# Designing a nanobody against a DUF1579 domain-containing protein

The target is a DUF1579 domain-containing protein from the Terrabacteria group.

Target sequence, possibly a single domain of the protein: MPAAQARRGLTDGAPSERNGPAARTVFEWILNGQFLLQRAEIPDVPTAPDVHAIIGVDRDGPGYLQHYFDSRGVARVYAMTLDGDVWRLVRSVEDFSPLNFWQRFTGTFSEDGGVIRGAWETSPDGSSWEHDFDLTYTRLA

Starting nanobody, numbered sequentially along the chain: QLQLVESGGGLVQAGGSMRLSCAASRNILHFVMGWHRQAPGKQRELVAKIYSDSTDYADSVKGRFTISRDNTKNTVYLQMNSLKVEDTAVYYCAADHDTLGITYWGQGTQVTVSS

Backbone model:
């Protein structure tokens, strides 16, 4: 099950090399194990959106889809893959605006699965990528 | 981490035009960029915002003001036409990170519309 590593317990997403805000992320199975719910919040930044994302199999292609919703009313769909220890998300469809820039996340699981070290990137053309910010998920206790 | 510097403000006659600029210190592709204004004794209000190619305007400026962006220059513009005395305010550039929800603000530029 490629999504099994993303389904593990509570995760605290603390940036390891920056003084960025810490987020709390919980993964849980819903709807008789057919979807994985990801819930995220950043308690120390009141303006940061709370996020509910739902991960399921992409019926029209390879891999998975992450359906993203947040407390600002934003809805997005990311194409998701999990290849070995590498978790990827790519913004691949229009949301509330035309798709004229790209965003992606690449995260790598540690050997014991307790840490995901990742980064978000942006691109104006889908080819030239710039770093946006780092994001590390660390499993709690 | 993101710095915003406004320019282009000043004194203008009612009925005139003015263009404000906001230069960002890095690419702004994934930011919701906006202009806000604060008149004396009033709360700061949103004037216009742009995300990708999508724009939105306050009712009080619709049809008179146009927000635009040049991503190659990391710059956002506010073209203000048919200016009224009521448009007198300090105008602030804002950038909302579309993932983190953090808002960055410029220092503001004064616009004064005389009758």
């Amino acid at each position: 099950m490629p999504a099994a590593q993303a389904r593990r317990g509570l995760t605290d997403g603390a940036p390891s090399e920056r003084n960025g805000p810490a987020a709390r992320t919980v993964f849980e199975w819903i709807l008789n194990g057919q979807f994985l719910l990801q819930r995220a919040e950043i308690p120390d930044v009141p303006t940061a959106p709370d996020v509910h994302a739902i991960i399921g199999v992409d019926r029209d292609g390879p891999g998975y889809l992450q359906h993203y919703f947040d407390s600002r009313g934003v809805a997005r769909v990311y194409a998701m893959t999990l290849d070995g220890d590498v978790w990827r998300l790519v913004r691949s469809v229009e949301d509330f605006s035309p798709l004229n820039f790209w965003q992606r996340f690449t995260g790598t699981f540690s050997e014991d699965g307790g840490v995901i070290r990742g980064a978000w990137e942006t691109s104006p053309d889908g080819s030239s990528w710039e770093h946006d910010f780092d994001l590390t998920y660390t499993r709690l206790a | 981490q993101l710095q915003l510097v406004e320019s282009g403000g000043g004194l203008v006659q009612a009925g005139g035009s003015m263009r404000l600029s906001c230069a960002a210190s890095r690419n702004i592709l994934h930011f919701v960029m906006g202009w806000h204004r604060q008149a004396p004794g009033k709360q700061r209000e949103l004037v216009a915002k742009i995300y990708s190619d999508s724009t939105d305007y306050a009712d009080s400026v619709k049809g008179r003001f146009t927000i635009s962006r040049d991503n190659t220059k990391n710059t956002v513009y506010l073209q203000m036409n048919s200016l009224k005395v009521e448009d007198t305010a300090v105008y602030y550039c804002a950038a909302d990170h579309d993932t983190l929800g953090i808002t960055y603000w410029g220092q503001g530029t004064q616009v004064t519309v005389s009758s």

Every structure and binding change here is a computational prediction, unconfirmed by measurement.

## Round 1

True or false: His97Lys in the binder strengthens predicted binding.

Result: False; predicted binding gets much weaker. His97, in the binder's CDR3 loop, hydrogen-bonds to target Asp132 and rests against target Phe133. The lysine variant cannot be placed reliably on the target. A flexible, charged chain may be a poor replacement for a ring that offers both polarity and a flat face.

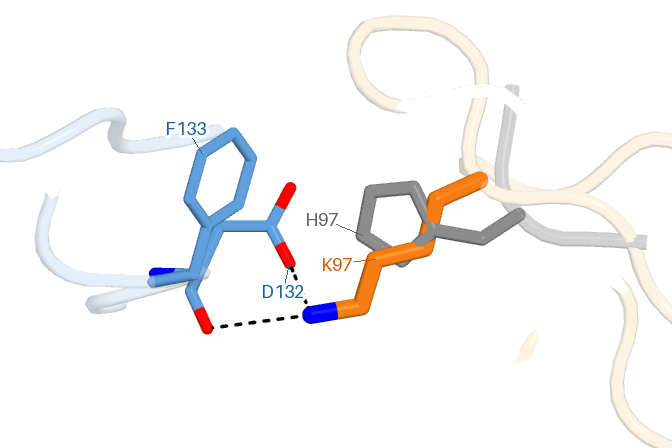
His97Lys beside target Asp132 and Phe133, with the old side chain gray, the new one orange and target residues blue. Dashes in these pictures mark polar contacts in a single prediction; the text counts only contacts that most of the models share.

## Round 2

Is predicted binding diminished in the Gly101Arg variant?

Result: Yes, diminished. Gly101 in CDR3 only grazes target Thr47, Ala48 and Pro49. The variant's binding position is uncertain, but there may be too little room for arginine beside this loop.

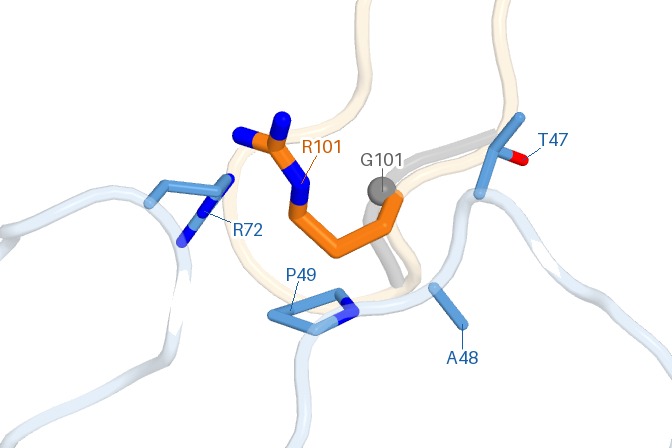
Gly101Arg, overlaid on the earlier pose, near target Thr47, Ala48, Pro49 and Arg72.

## Round 3

Is the predicted effect of Leu29Met + Asp98Phe + Leu100Arg on affinity enhancing, neutral or detrimental?

Result: Strongly detrimental. Beforehand, binder Leu29 lies against target Phe101, Ser123 and Pro124, binder Asp98 forms a salt bridge with target Arg76, and binder Leu100 covers target Phe133. No dependable complex emerges afterward. Removing a charge partner and putting a charge on a nonpolar patch could both hurt, though neither is tested alone.

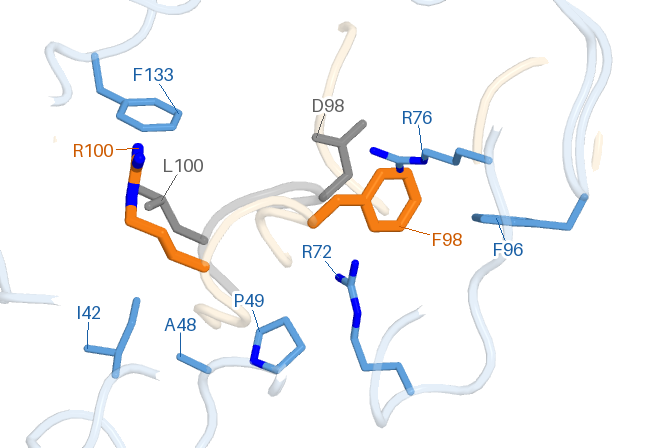
Asp98Phe + Leu100Arg, overlaid on the earlier pose, near target Arg72, Arg76 and Phe133.

## Round 4

How does Leu29Phe fare against the best design so far, still the starting nanobody?

Result: It is predicted to fare about equally. The ring keeps this CDR1 position's contacts with target Phe101, Ser123 and Pro124 and adds Thr122, while binder Arg26 gains a hydrogen bond to the backbone of target Asp132. The patch seems to accept either hydrophobic side chain, and the binder keeps Leu29.

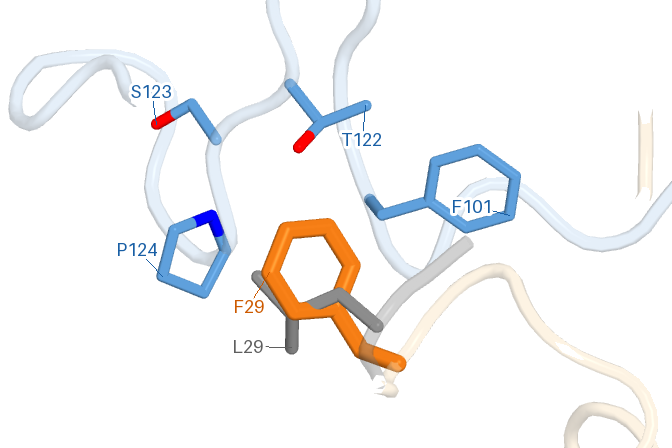
Leu29Phe with target Phe101, Thr122, Ser123 and Pro124.

## Round 5

Does Tyr51Phe damage the interface?

Result: No, it is predicted to benefit binding greatly. Tyr51 in CDR2 hydrogen-bonds to target Arg76. Without the hydroxyl, the ring packs against target Leu99 and Phe101, and the nanobody shifts. New hydrogen bonds join binder Arg26 to the backbone of target Asp132, binder His30 to target Gln103, and binder Ser52 to the backbone of target Asn100.

Hydrophobic packing and the adjusted fit apparently outweigh the lost polar bond. This variant becomes the best design so far.

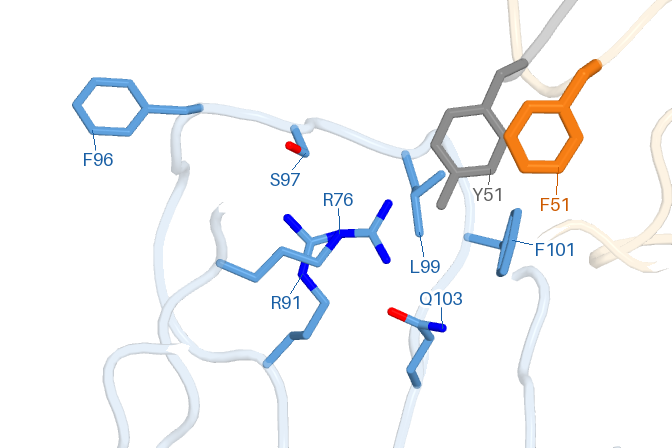
Tyr51Phe with target Arg76, Leu99, Phe101 and Gln103.

## Round 6

True or false: Leu29Asn + His30Tyr + Thr99Trp strengthens predicted binding.

Result: False; predicted binding falls sharply. Binder Leu29 and His30 both lean on target Phe101, with the histidine also bonding to target Gln103 and Asp132, and binder Thr99 meets target Phe133. The variant has no trustworthy placement. Lost hydrophobic contact or crowding by the larger rings could be responsible.

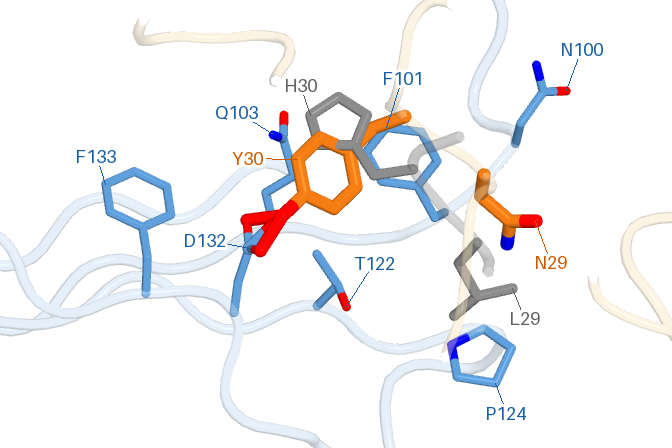
Leu29Asn + His30Tyr near target Phe101, Gln103, Pro124 and Asp132.

## Round 7

Is predicted binding diminished by Ser52Gly?

Result: Yes, greatly. Ser52 in CDR2 hydrogen-bonds to the backbone and side chain of target Asn100, which glycine hardly reaches. The nanobody shifts, and binder Asp53 loses its bond to that same asparagine. Binder His30 also loses its bond to target Gln103, and binder Phe51 leaves target Leu99. The serine thus appears to hold other contacts in position.

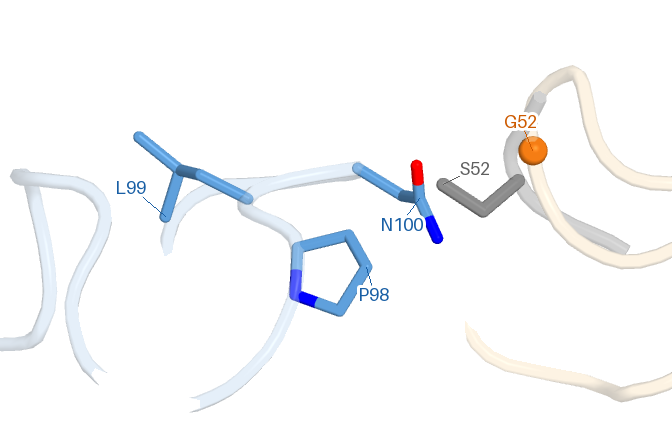
Ser52Gly with target Pro98, Leu99 and Asn100.

## Round 8

How would you classify His30Ser + Asp96Ile + Thr99Met: enhancing, neutral or detrimental to predicted affinity?

Result: Enhancing. Binder Ser30 retains the hydrogen bond to target Asp132 but gives up histidine's packing and its bond to target Gln103. In CDR3, Met99 reaches target Trp120 as well as Phe133, plausibly because a long, pliable nonpolar chain fits against aromatic rings. Binder position 96 makes no lasting target contact before or after.

Elsewhere, packing appears between binder Leu29 and target Thr122, binder His97 and target Asp132, and binder Ile102 and target Pro21. No single substitution can be credited, and all three carry forward alongside Tyr51Phe.

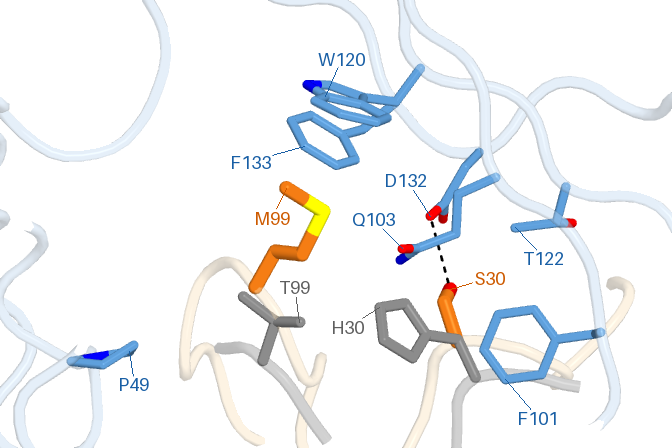
His30Ser + Thr99Met with target Phe101, Gln103, Trp120, Asp132 and Phe133.

## Round 9

How does Ser30Tyr compare with the best design so far?

Result: It is predicted to fare much worse. Tyrosine packs against target Phe101, Thr122 and Glu130 and hydrogen-bonds to the latter two, while binder Asp98 gains a bond to target Gln103. However, the serine's bond to target Asp132 disappears, as does binder His97's packing there. Binder Leu29 leaves target Thr122, and binder Ser52 loses its bond to the side chain of target Asn100. The bulky ring seems to displace contacts worth more than those it makes.

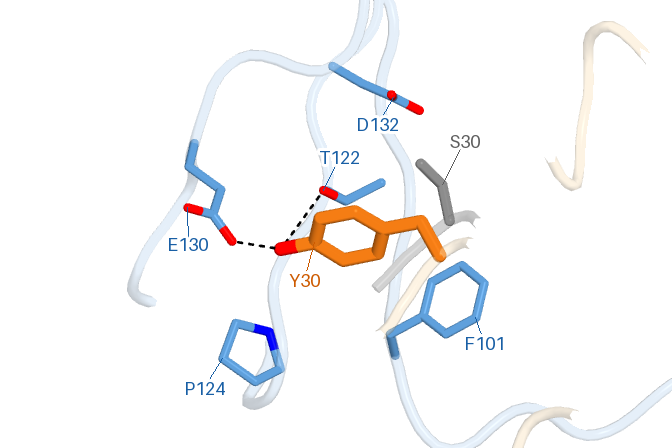
Ser30Tyr with target Phe101, Thr122, Glu130 and Asp132.

## Round 10

Would you expect Ser52Tyr to damage the interface?

Result: Yes, predicted binding suffers. Tyrosine lies against target Asn100 and Phe101 but lacks serine's hydrogen bonds to target Asn100 and its contact with target Leu99. Binder Leu29 also slips off target Thr122. As with glycine, the missing hydrogen bonds are a likely cause.

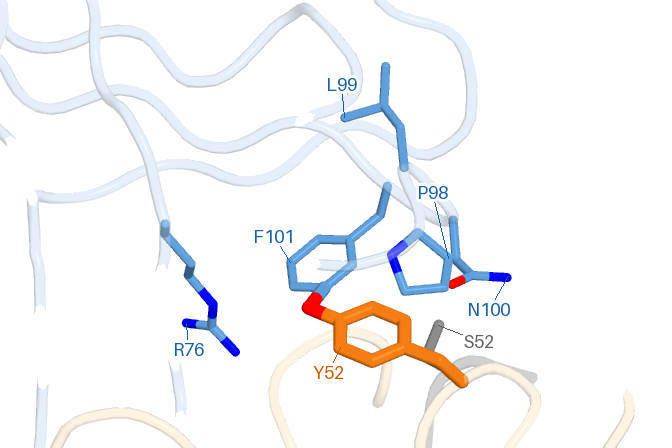
Ser52Tyr with target Leu99, Asn100 and Phe101.

## Round 11

True or false: Asp53Asn strengthens predicted binding.

Result: False; it is essentially unchanged. Either side chain at this CDR2 position touches and hydrogen-bonds to target Asn100, suggesting that the negative charge is dispensable. The binder keeps Asp53.

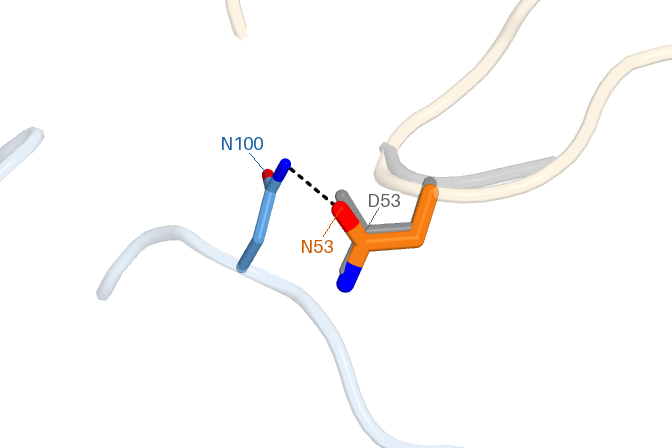
Asp53Asn with target Asn100.

## Round 12

Is predicted binding diminished in the Asn27Tyr + His97Trp + Asp98Leu variant?

Result: Yes, severely. In the best design so far, binder Asn27 hydrogen-bonds to target Glu130, binder His97 engages target Asp132 and Phe133, and binder Asp98 forms salt bridges with target Arg72 and Arg76. The variant settles into no convincing complex. Its more hydrophobic side chains probably cannot maintain this polar network, though their separate effects are unknown.

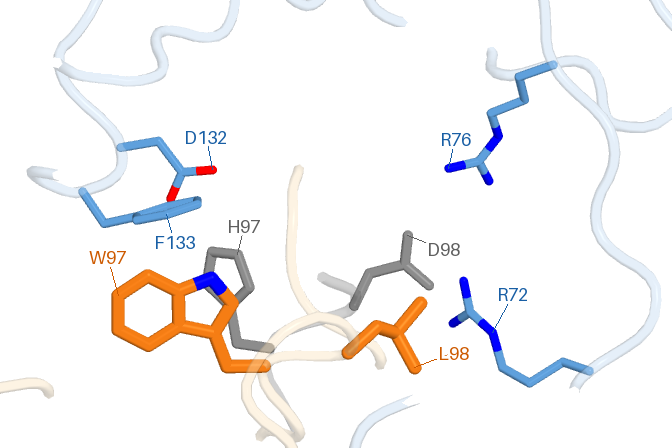
His97Trp + Asp98Leu, overlaid on the earlier pose, near target Arg72, Arg76, Asp132 and Phe133.

## Round 13

Is Ser30Asn enhancing, neutral or detrimental to predicted affinity?

Result: Neutral. Asparagine preserves the hydrogen bond to target Asp132 and adds contact with target Phe101 and Thr122. Set beside tyrosine, it suggests that keeping this bond matters more than covering extra surface. The binder keeps Ser30.

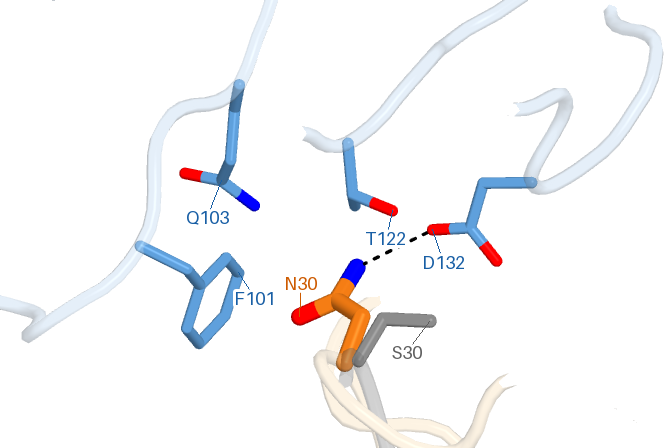
Ser30Asn with target Phe101, Thr122 and Asp132.

## Round 14

How does Ser30His + Phe51Tyr + Ser52Gly fare relative to the best design so far?

Result: It is predicted to fare far worse. Binder His30 still bonds to target Asp132. Binder Tyr51 regains its bond to target Arg76 but leaves target Leu99, and binder Gly52 only skims target Asn100 and Phe101. Among other changes, binder Asp98 loses its salt bridge to target Arg72. Rounds 5 and 7 make the CDR2 substitutions the likely culprits, although this round does not separate them.

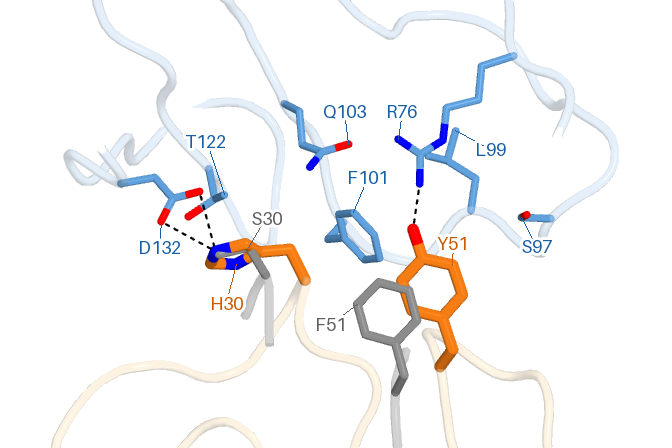
Ser30His + Phe51Tyr with target Arg76, Leu99, Phe101 and Asp132.

## Round 15

Does Asn27Met + Leu29Phe + Asp53Gly harm the interface?

Result: Yes, binding is predicted to suffer. Binder Met27 loses the hydrogen bond to target Glu130, and binder Gly53 and Ser52 both lack their former bonds to the side chain of target Asn100. Binder Phe29 packs as in round 4, where it makes little difference, so the lost polar contacts are the likelier explanation.

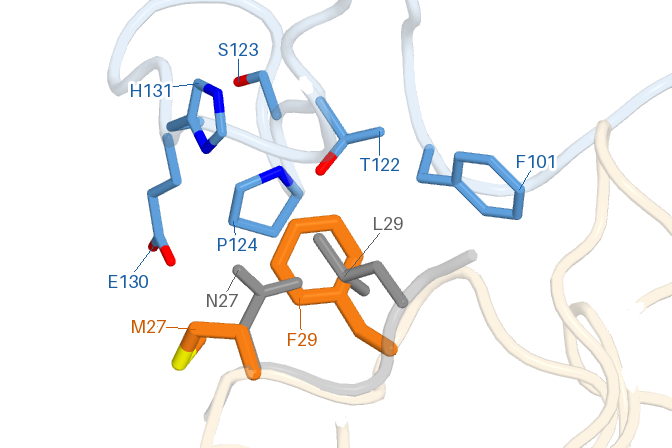
Asn27Met + Leu29Phe with target Phe101, Thr122, Pro124 and Glu130.

## Round 16

True or false: Phe51Leu + Ser52Arg + Gly101Ser strengthens predicted binding.

Result: False; it becomes much weaker. Binder Leu51 only brushes target Leu99 and Phe101, where phenylalanine packs. Binder Arg52 bonds to the backbones of target Asn100 and Pro124 but loses the bond to the asparagine's side chain. Binder Ser101 lacks glycine's backbone hydrogen bond to target Thr47. Any of these losses could contribute.

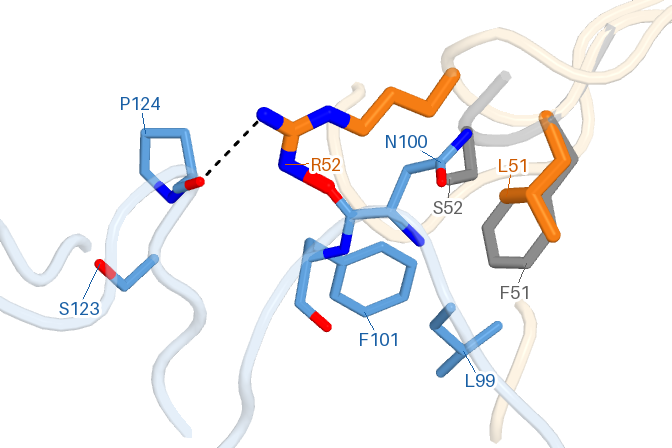
Phe51Leu + Ser52Arg, with the old binder overlaid on the new pose, near target Leu99, Asn100, Phe101 and Pro124.

## Round 17

Is predicted binding diminished by Thr103Glu?

Result: No, it stays about the same. Both side chains at this CDR3 position make only glancing contact with target Thr47, so the added charge probably has little to act on. The binder keeps Thr103.

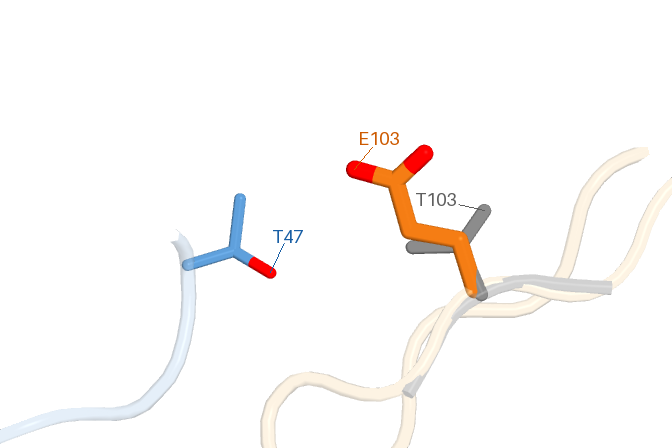
Thr103Glu with target Thr47.

## Round 18

Is the predicted effect of Leu100Trp on affinity enhancing, neutral or detrimental?

Result: Detrimental. At this CDR3 position, tryptophan rests on target Phe133 as leucine does, and binder Ile102 even gains contact with target Val45. The contacts do not explain the decline, and the binder keeps Leu100.

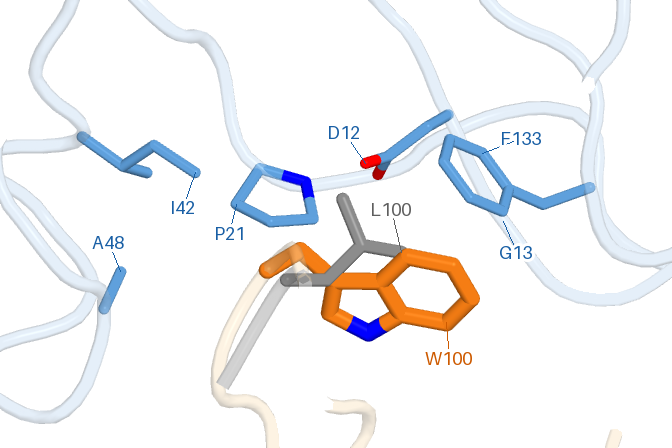
Leu100Trp with target Pro21, Ile42, Ala48 and Phe133.

## What this target wants from a binder

The best design overall comes from round 8 and carries His30Ser + Tyr51Phe + Asp96Ile + Thr99Met. It is predicted to bind far better than the starting nanobody, through a confidently modelled interface.

Final sequence: QLQLVESGGGLVQAGGSMRLSCAASRNILSFVMGWHRQAPGKQRELVAKIFSDSTDYADSVKGRFTISRDNTKNTVYLQMNSLKVEDTAVYYCAAIHDMLGITYWGQGTQVTVSS

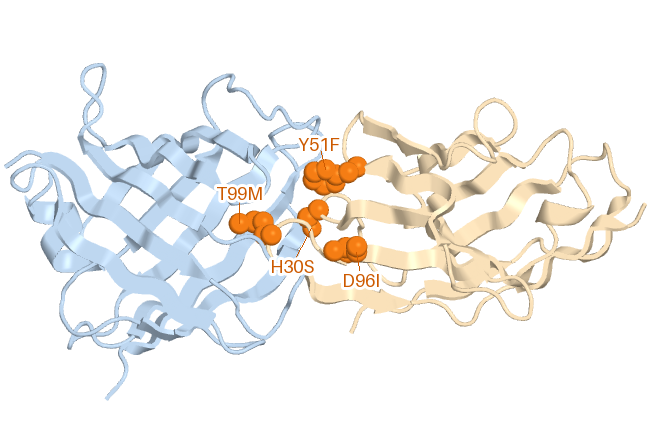
The whole final complex, with the target pale blue, the binder pale orange and side chains that differ from the start as orange spheres.

In CDR2, the predictions favor phenylalanine at position 51, against target Leu99 and Phe101. Beside it they favor serine at 52 and aspartate or asparagine at 53, hydrogen-bonding to target Asn100.

In CDR1, they favor a compact polar residue at position 30, serine or asparagine, that bonds to target Asp132. Leucine and phenylalanine serve about equally at binder position 29. The best design also pairs its Arg26 with target Asp132 and its Asn27 with target Glu130, though neither is tested alone.

In CDR3, they favor histidine at 97 against target Asp132 and Phe133, leucine at 100, and glycine at 101 beside target Thr47. Combined substitutions give less direct support to binder Asp98, facing target Arg72 and Arg76, and binder Met99, spanning target Trp120 and Phe133.

The predictions argue against giving the binder tyrosine at 30, 51 or 52, glycine at 52, lysine at 97, tryptophan at 100 or arginine at 101. Overall, they favor hydrophobic packing that leaves the hydrogen bonds to target Asn100 and Asp132 intact.